How can a nanobody grip a surface that mixes charged, polar and oily side chains with exposed backbone? The site on this target, a Roadblock/LAMTOR2 domain-containing protein from Acidithiobacillaceae, spans a helix and a neighbouring strand. A binder has to cover the nonpolar parts while finding hydrogen-bond partners for the polar groups it takes away from water.

Target sequence: MSPERFHELTTQLHTASAQVEGTALISTDGAILYQEGETVADAGLIGIAGAAVMRLAEHIGSGLAECPAQEITIRCEKHAALFMPMGPGTLLMVVLPADADTRILAQPIMAFVEPQGAC

Starting nanobody: QVQLAETGGGLVQPGGARTLSCAASESVASILIIGWYRQAPGKPRELVAEIFRDGRLKYGDSLKGRFTISRDNAANTVNLQMNNLAPEDTALYYCNAYLEQGDVYRGYWGQGTQVTVSS

Modelled complex:
Amino acid sequence: MSPERFHELTTQLHTASAQVEGTALISTDGAILYQEGETVADAGLIGIAGAAVMRLAEHIGSGLAECPAQEITIRCEKHAALFMPMGPGTLLMVVLPADADTRILAQPIMAFVEPQGAC
Amino acid sequence: QVQLAETGGGLVQPGGARTLSCAASESVASILIIGWYRQAPGKPRELVAEIFRDGRLKYGDSLKGRFTISRDNAANTVNLQMNNLAPEDTALYYCNAYLEQGDVYRGYWGQGTQVTVSS
Repeated sequence: MSPERFHELTTQLHTASAQVEGTALISTDGAILYQEGETVADAGLIGIAGAAVMRLAEHIGSGLAECPAQEITIRCEKHAALFMPMGPGTLLMVVLPADADTRILAQPIMAFVEPQGAC
Repeated sequence: QVQLAETGGGLVQPGGARTLSCAASESVASILIIGWYRQAPGKPRELVAEIFRDGRLKYGDSLKGRFTISRDNAANTVNLQMNNLAPEDTALYYCNAYLEQGDVYRGYWGQGTQVTVSS
């Protein structure tokens, strides 16, 4: 994904929801490729954890119906994190308030996802 | 760390004009994408205008050609000329910059400047 295309994605997320606090694009080895917002807390550790979550979701999707997982939401007391696969080796992380509806972001994000196997 | 400072907001009568200015702590000529977004209370943030490093311009669909963005390299600012303002233009206007720092692309937001259009 190019820097311009990541910028387009993040602006569409802000259009879809006033509650987006931060975004990052993470490689499956945990490296942060792109990031928006200085308020994304400890993005390095969250990136490592997100890569691990991605690997688990891959196994679960294969076991359930030969389908990759499309999204994972981790909801905590004050914040929520939405994780979505964006293509080979890449994961989008979006940080929101705990009471935010992460599902309104799925359609804007899907326009930027590289094709995966059919489900 | 990039800092963005918006100025030029305030109270404006309908049909009036105003220029917003964004001063950056980095050279505006070197920033990949820099521009303006706005957010009215209870609404999502939307694109107003942005300038790419190569000089390309992009405007939001709802502006009806009333707004002009320009880069002033000597003053190190990005300016938004707003004409024929209407109550629907009332919003908090944010400067946004997207630039390369090492191997990572990072986005930054200003704190915003309020434009209020009232009779």

All structures and binding outcomes here are computed predictions, with no measurements behind them. Residues are numbered sequentially along each chain, not by an antibody scheme, and every change is in the binder.

At the start, binder I33, Y37, P44, R45, E50, F52, R56 and Y98 meet the target helix, between P3 and T15. The binder's CDR3 loop follows the target strand, where Y105 and G107 form backbone hydrogen bonds with target Q35. Binder W109 bridges target H14 and E36.

What does V104->L do in CDR3?

Prediction: Computed binding goes down. V104 only grazes target I32 through Q35, and with leucine the nanobody cannot be placed reliably. The longer side chain may fit poorly beside the strand, though any explanation is tentative without a dependable structure.

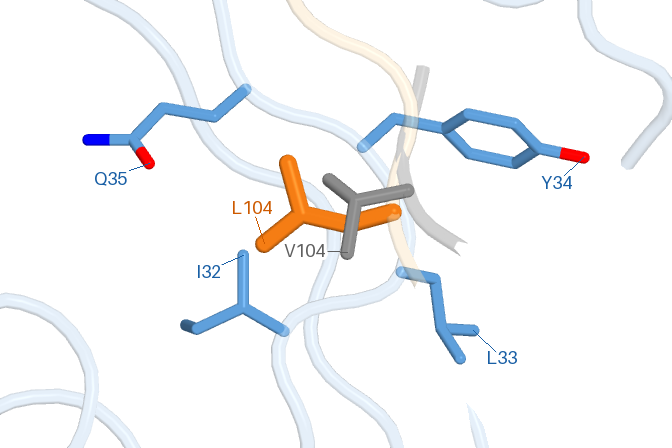
V104->L beside target I32, L33, Y34 and Q35, with the old side chain gray, the new one orange and target residues blue. Throughout, dashed lines are the polar contacts of just the one model drawn; the discussion ignores those that don't recur across predictions.

How does D103->F, one position earlier, fare?

Prediction: This mutant is a poorer predicted binder than the starting design. D103 has only a glancing contact with target L33. Trading its charge for a ring leaves the binding mode uncertain, perhaps because the ring has little to rest against.

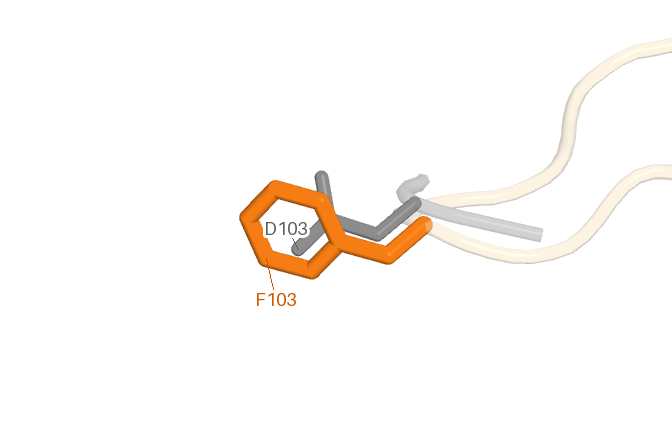
D103->F, with no target residue close enough to draw.

What about the smaller replacement D103->V?

Prediction: It also underperforms in silico, with no reliable complex. Both hydrophobic replacements fall short, which suggests a preference for polarity here, but the faint contact with target L33 does not explain the loss.

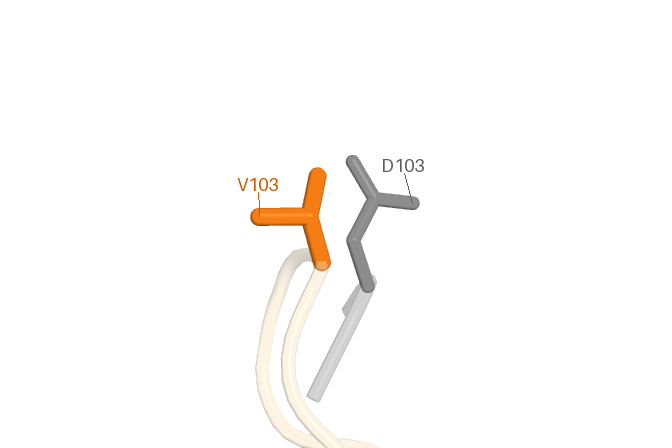
D103->V, with no target residue within drawing distance.

What happens with I33->K in CDR1 and E50->L in CDR2?

Prediction: The pair is predicted to diminish binding. Binder I33 rests against target H7 while E50 hydrogen-bonds to it, and the mutant has no clear placement. Leucine cannot make that bond and lysine puts charge at a nonpolar contact, so either could be responsible.

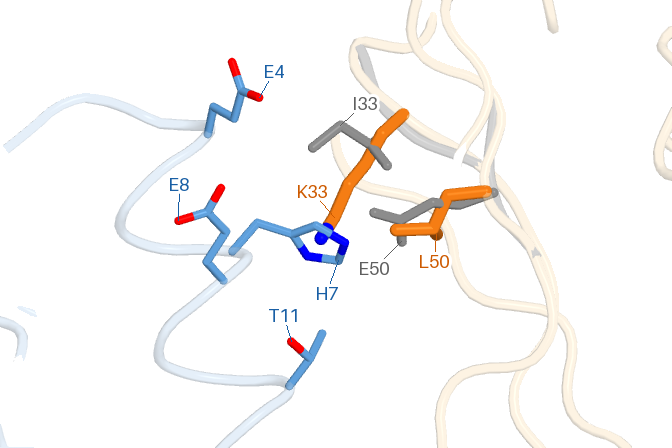
I33->K and E50->L, laid onto the earlier design's pose, near target E4, H7, E8 and T11.

How does F52->G in CDR2 affect binding?

Prediction: Computed binding falls. The ring of F52 lies against target E4, and the glycine mutant finds no convincing position. Glycine removes that packing surface and may also loosen the loop.

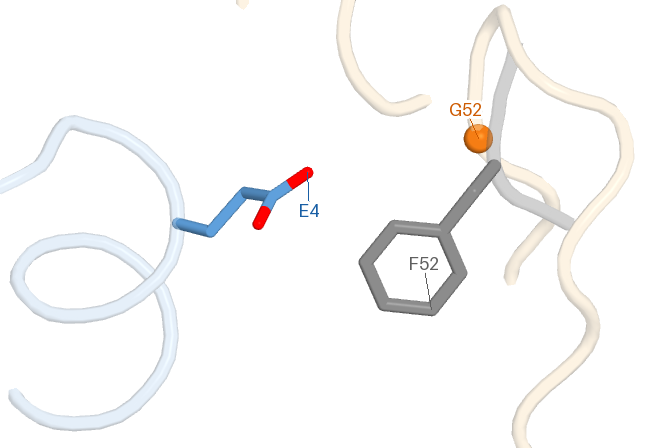
F52->G next to target E4.

What comes of changing all three CDRs, with I33->L, R56->Y and Y105->K?

Prediction: The result is a poorer predicted binder, and its complex is uncertain. Tyrosine cannot keep the salt bridge from binder R56 to target E4, lysine lacks the ring that covers target P3 and Y34, and leucine reshapes the side chain next to target H7. Their effects cannot be separated.

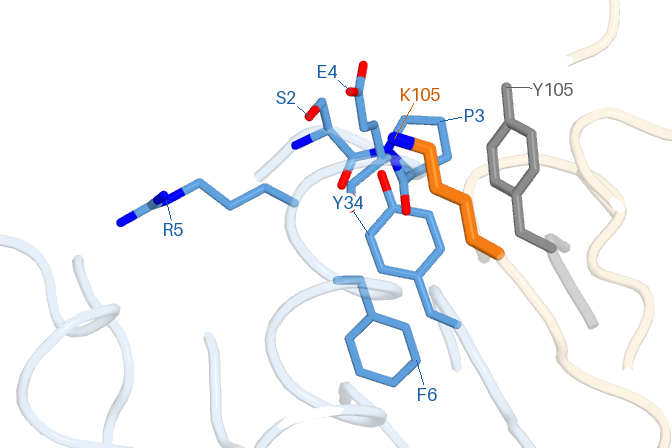
Y105->K, laid onto the earlier design's pose, near target S2 through F6 and Y34.

How does F52->S fare with R106->Y and G107->T in CDR3?

Prediction: The combination underperforms in silico. The old residues provide packing against target E4 and hydrogen bonds to target Q35; the new contacts cannot be read reliably. Serine offers less surface, and a side chain at 107 may crowd the paired backbones.

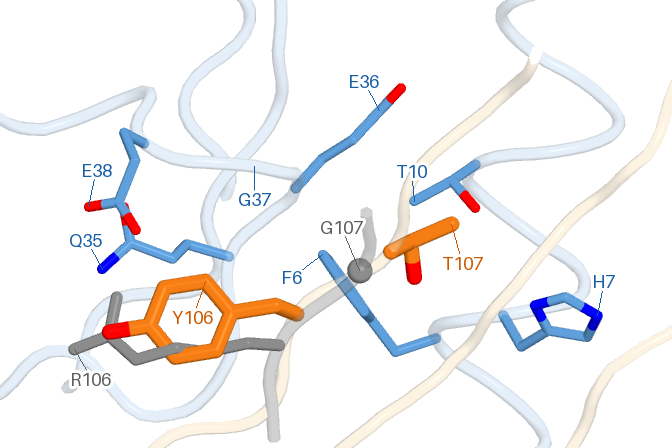
G107->T and R106->Y near target F6, H7, T10 and Q35 through E38.

What does Y105->W do in CDR3?

Prediction: Computed binding goes up, and this mutant replaces the start as the best design so far. Tryptophan keeps the packing against target P3 and Y34, while its backbone now bonds to target L33 as well as Q35. Binder Y37 also gains a hydrogen bond to target T11. The larger ring may seat the loop better along the strand.

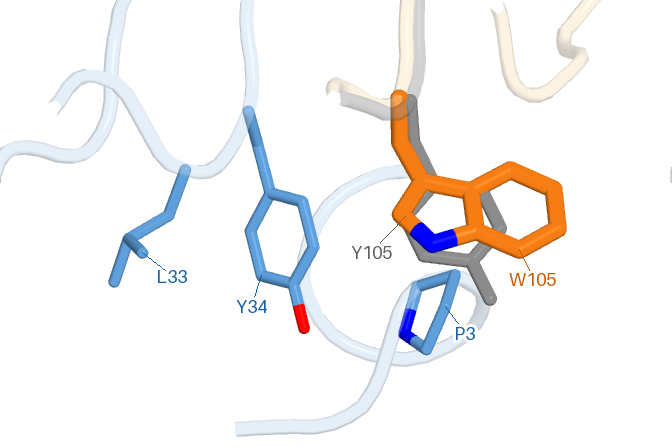
Y105->W beside target P3, L33 and Y34.

With W105 in place, what does I33->P do in CDR1?

Prediction: It is predicted to diminish binding sharply. Binder I33 now touches both E4 and H7 of the target, whereas the proline mutant has no dependable placement. Proline restricts the backbone and lacks an amide hydrogen, so it may distort this segment.

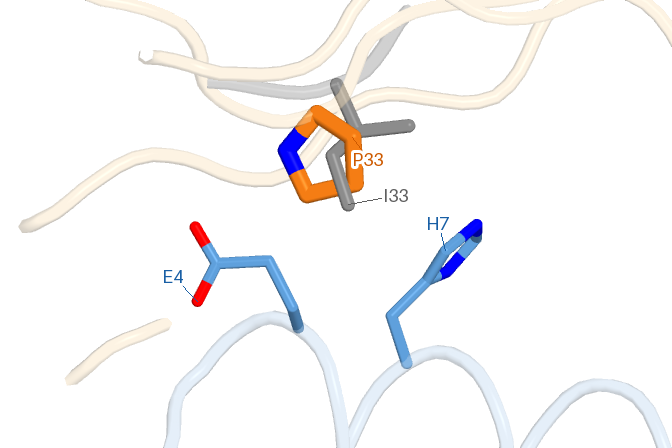
I33->P beside target E4 and H7.

How does R106->L in CDR3 compare with the best design so far?

Prediction: It is a far poorer predicted binder. R106 hydrogen-bonds to target Q35, which a leucine side chain cannot do, and no trustworthy complex emerges. The glutamine amide probably needs a polar partner.

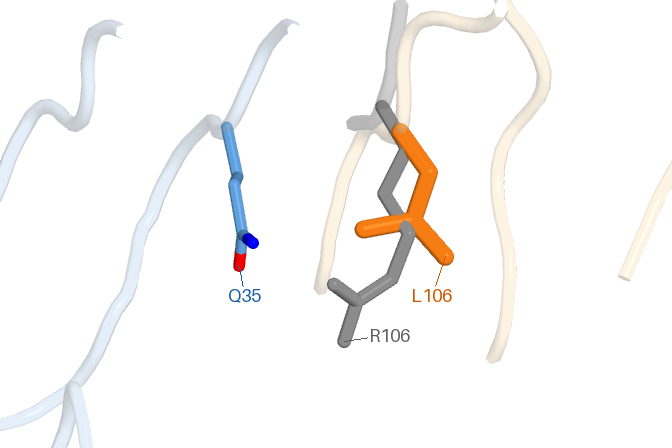
R106->L next to target Q35.

What is the effect of W105->I?

Prediction: Computed binding drops steeply. W105 covers target P3 and Y34 and pairs with the strand backbone; with isoleucine the binding mode becomes unclear. In this design, the broad ring seems to help hold the loop in place.

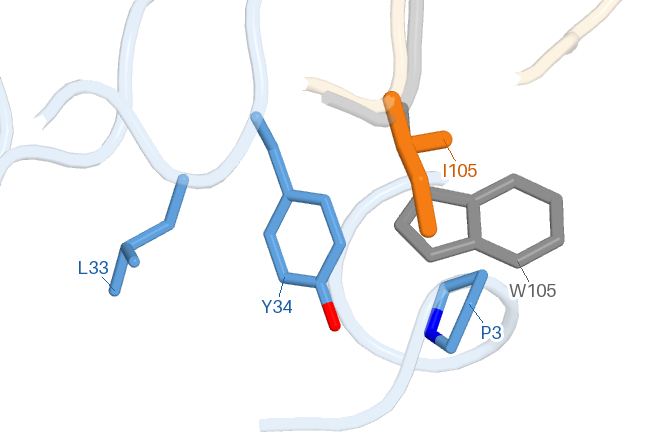
W105->I beside target P3, L33 and Y34.

What does the small, polar replacement I33->S do?

Prediction: This mutant underperforms in silico and cannot be positioned with confidence. Serine offers target E4 and H7 less packing surface than isoleucine. The loss is milder than with proline, possibly because serine spares the backbone.

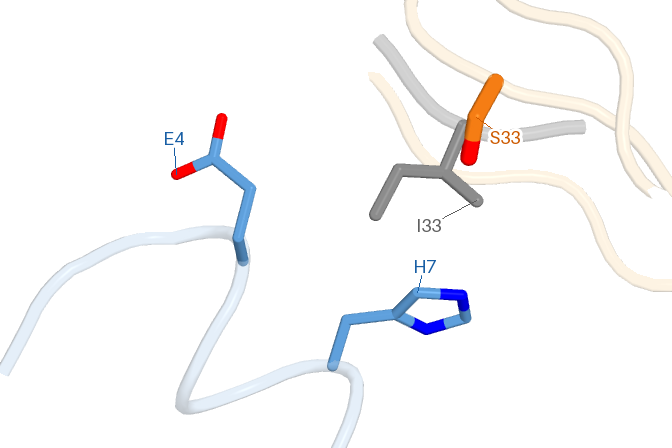
I33->S beside target E4 and H7.

How does Y98->I in CDR3 fare?

Prediction: The change is predicted to diminish binding. Y98 lies against P3, F6 and H7 on the target helix, and the mutant yields no reliable arrangement. A short, branched side chain probably covers these rings less well than a flat aromatic one.

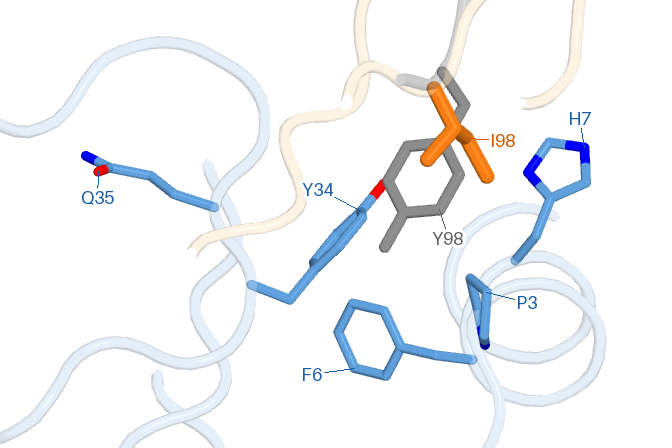
Y98->I among target P3, F6, H7, Y34 and Q35.

What happens with A29->L in CDR1 and Y98->F?

Prediction: Computed binding goes up greatly, and both changes are carried forward. F98 keeps the contacts with target P3, F6 and H7, while neither residue at 29 makes a lasting target contact. Dropping the hydroxyl may avoid the cost of burying a polar group. However, neither change is tested alone, and L29 could act indirectly through the shape of CDR1.

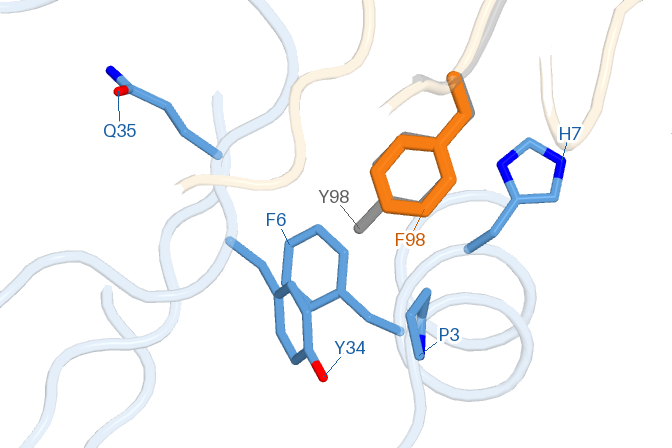
Y98->F among target P3, F6, H7, Y34 and Q35.

What do N96->Y, V104->T and R106->T do together in CDR3?

Prediction: This mutant outperforms the best design so far in silico and takes its place. N96 only skims target H7 and E36, whereas Y96 packs against H7 and hydrogen-bonds to it. T104, valine's size but with a hydroxyl, bonds to the backbone of target I32 and touches both I32 and Q35. T106 keeps the hydrogen bond to target Q35 and adds packing.

Elsewhere, binder E50 gains packing against target H7, while binder I33 and Y37 lose theirs against target E4 and T11, respectively. Better-matched polar contacts plausibly explain the gain, though no single change can be credited.

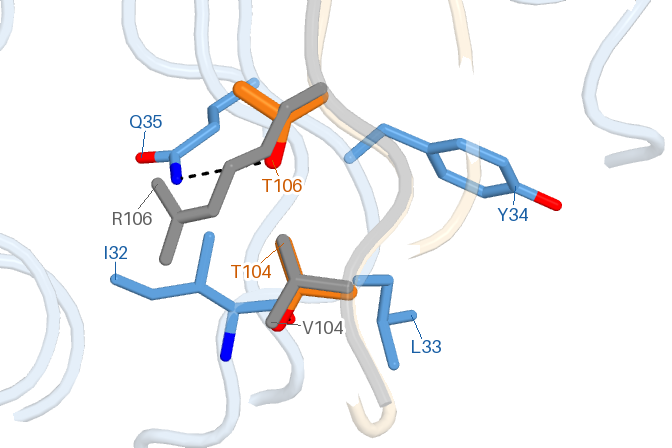
V104->T and R106->T along target I32, L33, Y34 and Q35.

How do D103->H and T104->Y affect this design?

Prediction: They make a far poorer predicted binder. H103 loses the faint contacts with target I32 and L33. Y104 lies against target I32, L33 and Q35, but the hydrogen bond to the I32 backbone is gone. Extra bulk may be a poor substitute for that bond, and losing the aspartate could also contribute.

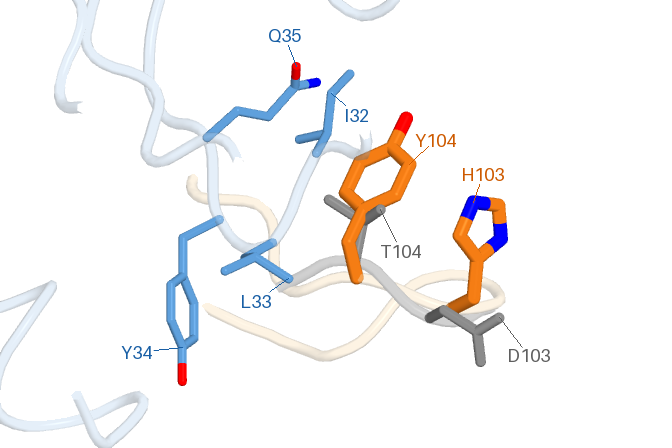
T104->Y and D103->H along target I32, L33, Y34 and Q35.

What happens when F52->Y in CDR2 accompanies W105->I?

Prediction: Computed binding is about unchanged, and the changes are not kept. Y52 still rests against target E4, and I105 retains the packing and backbone bonds of tryptophan. Binder Y37 and T104 gain packing against target T11 and Y34, respectively. W105->I is very costly in the earlier design, so the intervening changes may make the ring dispensable, or Y52 may compensate.

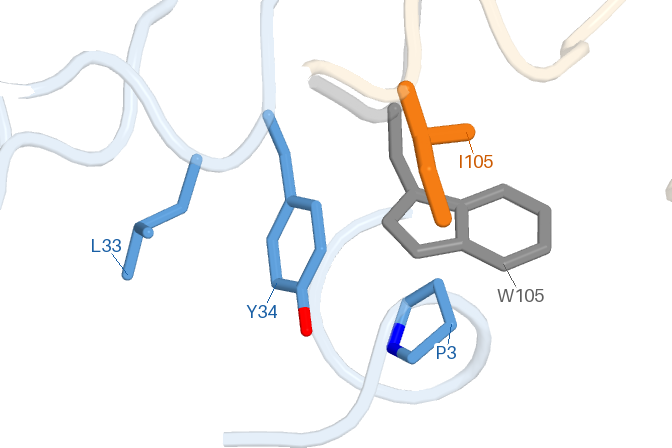
W105->I near target P3, L33 and Y34.

What do Y96->K, F98->S and T106->N do in CDR3?

Prediction: The mutant underperforms badly in silico. K96 trades the contacts with target H7 for a salt bridge to target E36. S98 loses target P3 and F6 and scarcely reaches H7, while N106 keeps the bond to target Q35 without the packing. Binder Y37 and W109 lose hydrogen bonds to target H7 and E36, respectively, and T104 stops packing against Q35, although W109 gains contact with target H14. The new salt bridge apparently cannot offset these losses.

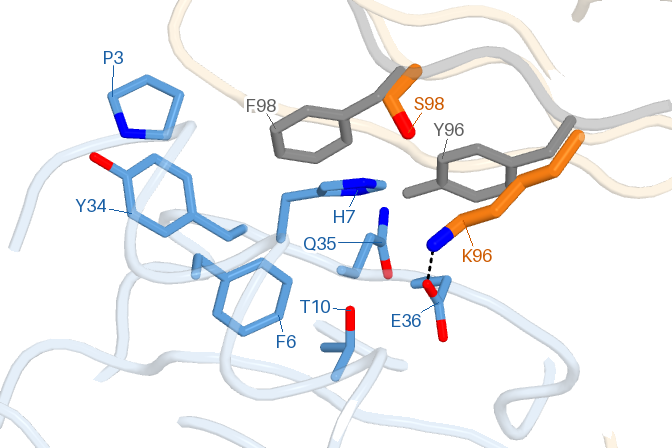
F98->S and Y96->K near target P3, F6, H7, T10 and Y34 through E36.

The best design overall carries A29->L, N96->Y, Y98->F, V104->T, Y105->W and R106->T. It is a far better predicted binder than the start, and its interface is modelled with confidence.

Final nanobody: QVQLAETGGGLVQPGGARTLSCAASESVLSILIIGWYRQAPGKPRELVAEIFRDGRLKYGDSLKGRFTISRDNAANTVNLQMNNLAPEDTALYYCYAFLEQGDTWTGYWGQGTQVTVSS

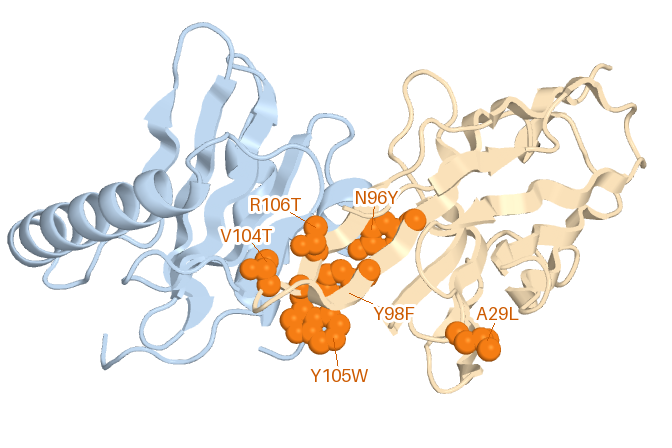
The whole final complex, with the target pale blue, the binder pale orange and the side chains that differ from the start as orange spheres.

On the target helix, the predictions favor aromatic cover with polar partners close by. Binder F98 lies over target P3, F6 and H7, while binder Y96, Y37 and E50 hydrogen-bond to H7 and binder I33 packs against it. Target E4 is met by a ring at binder position 52 and the positive charge of R56.

Along the target strand, they favor backbone pairing through binder positions 105 and 107, with small hydroxyl-bearing residues at 104 and 106 to engage the backbone of target I32 and target Q35. Binder W109 adds a hydrogen bond to target E36. Tryptophan is the best-supported choice at 105, where tolerance of isoleucine depends on the rest of the design.

The predictions argue against removing the rings at binder positions 52 and 98, placing proline or serine at 33, lengthening 104, or making 103 or 106 hydrophobic. Several favored residues appear only in combination, so they are best treated as a set that joins close packing to well-placed hydrogen bonds.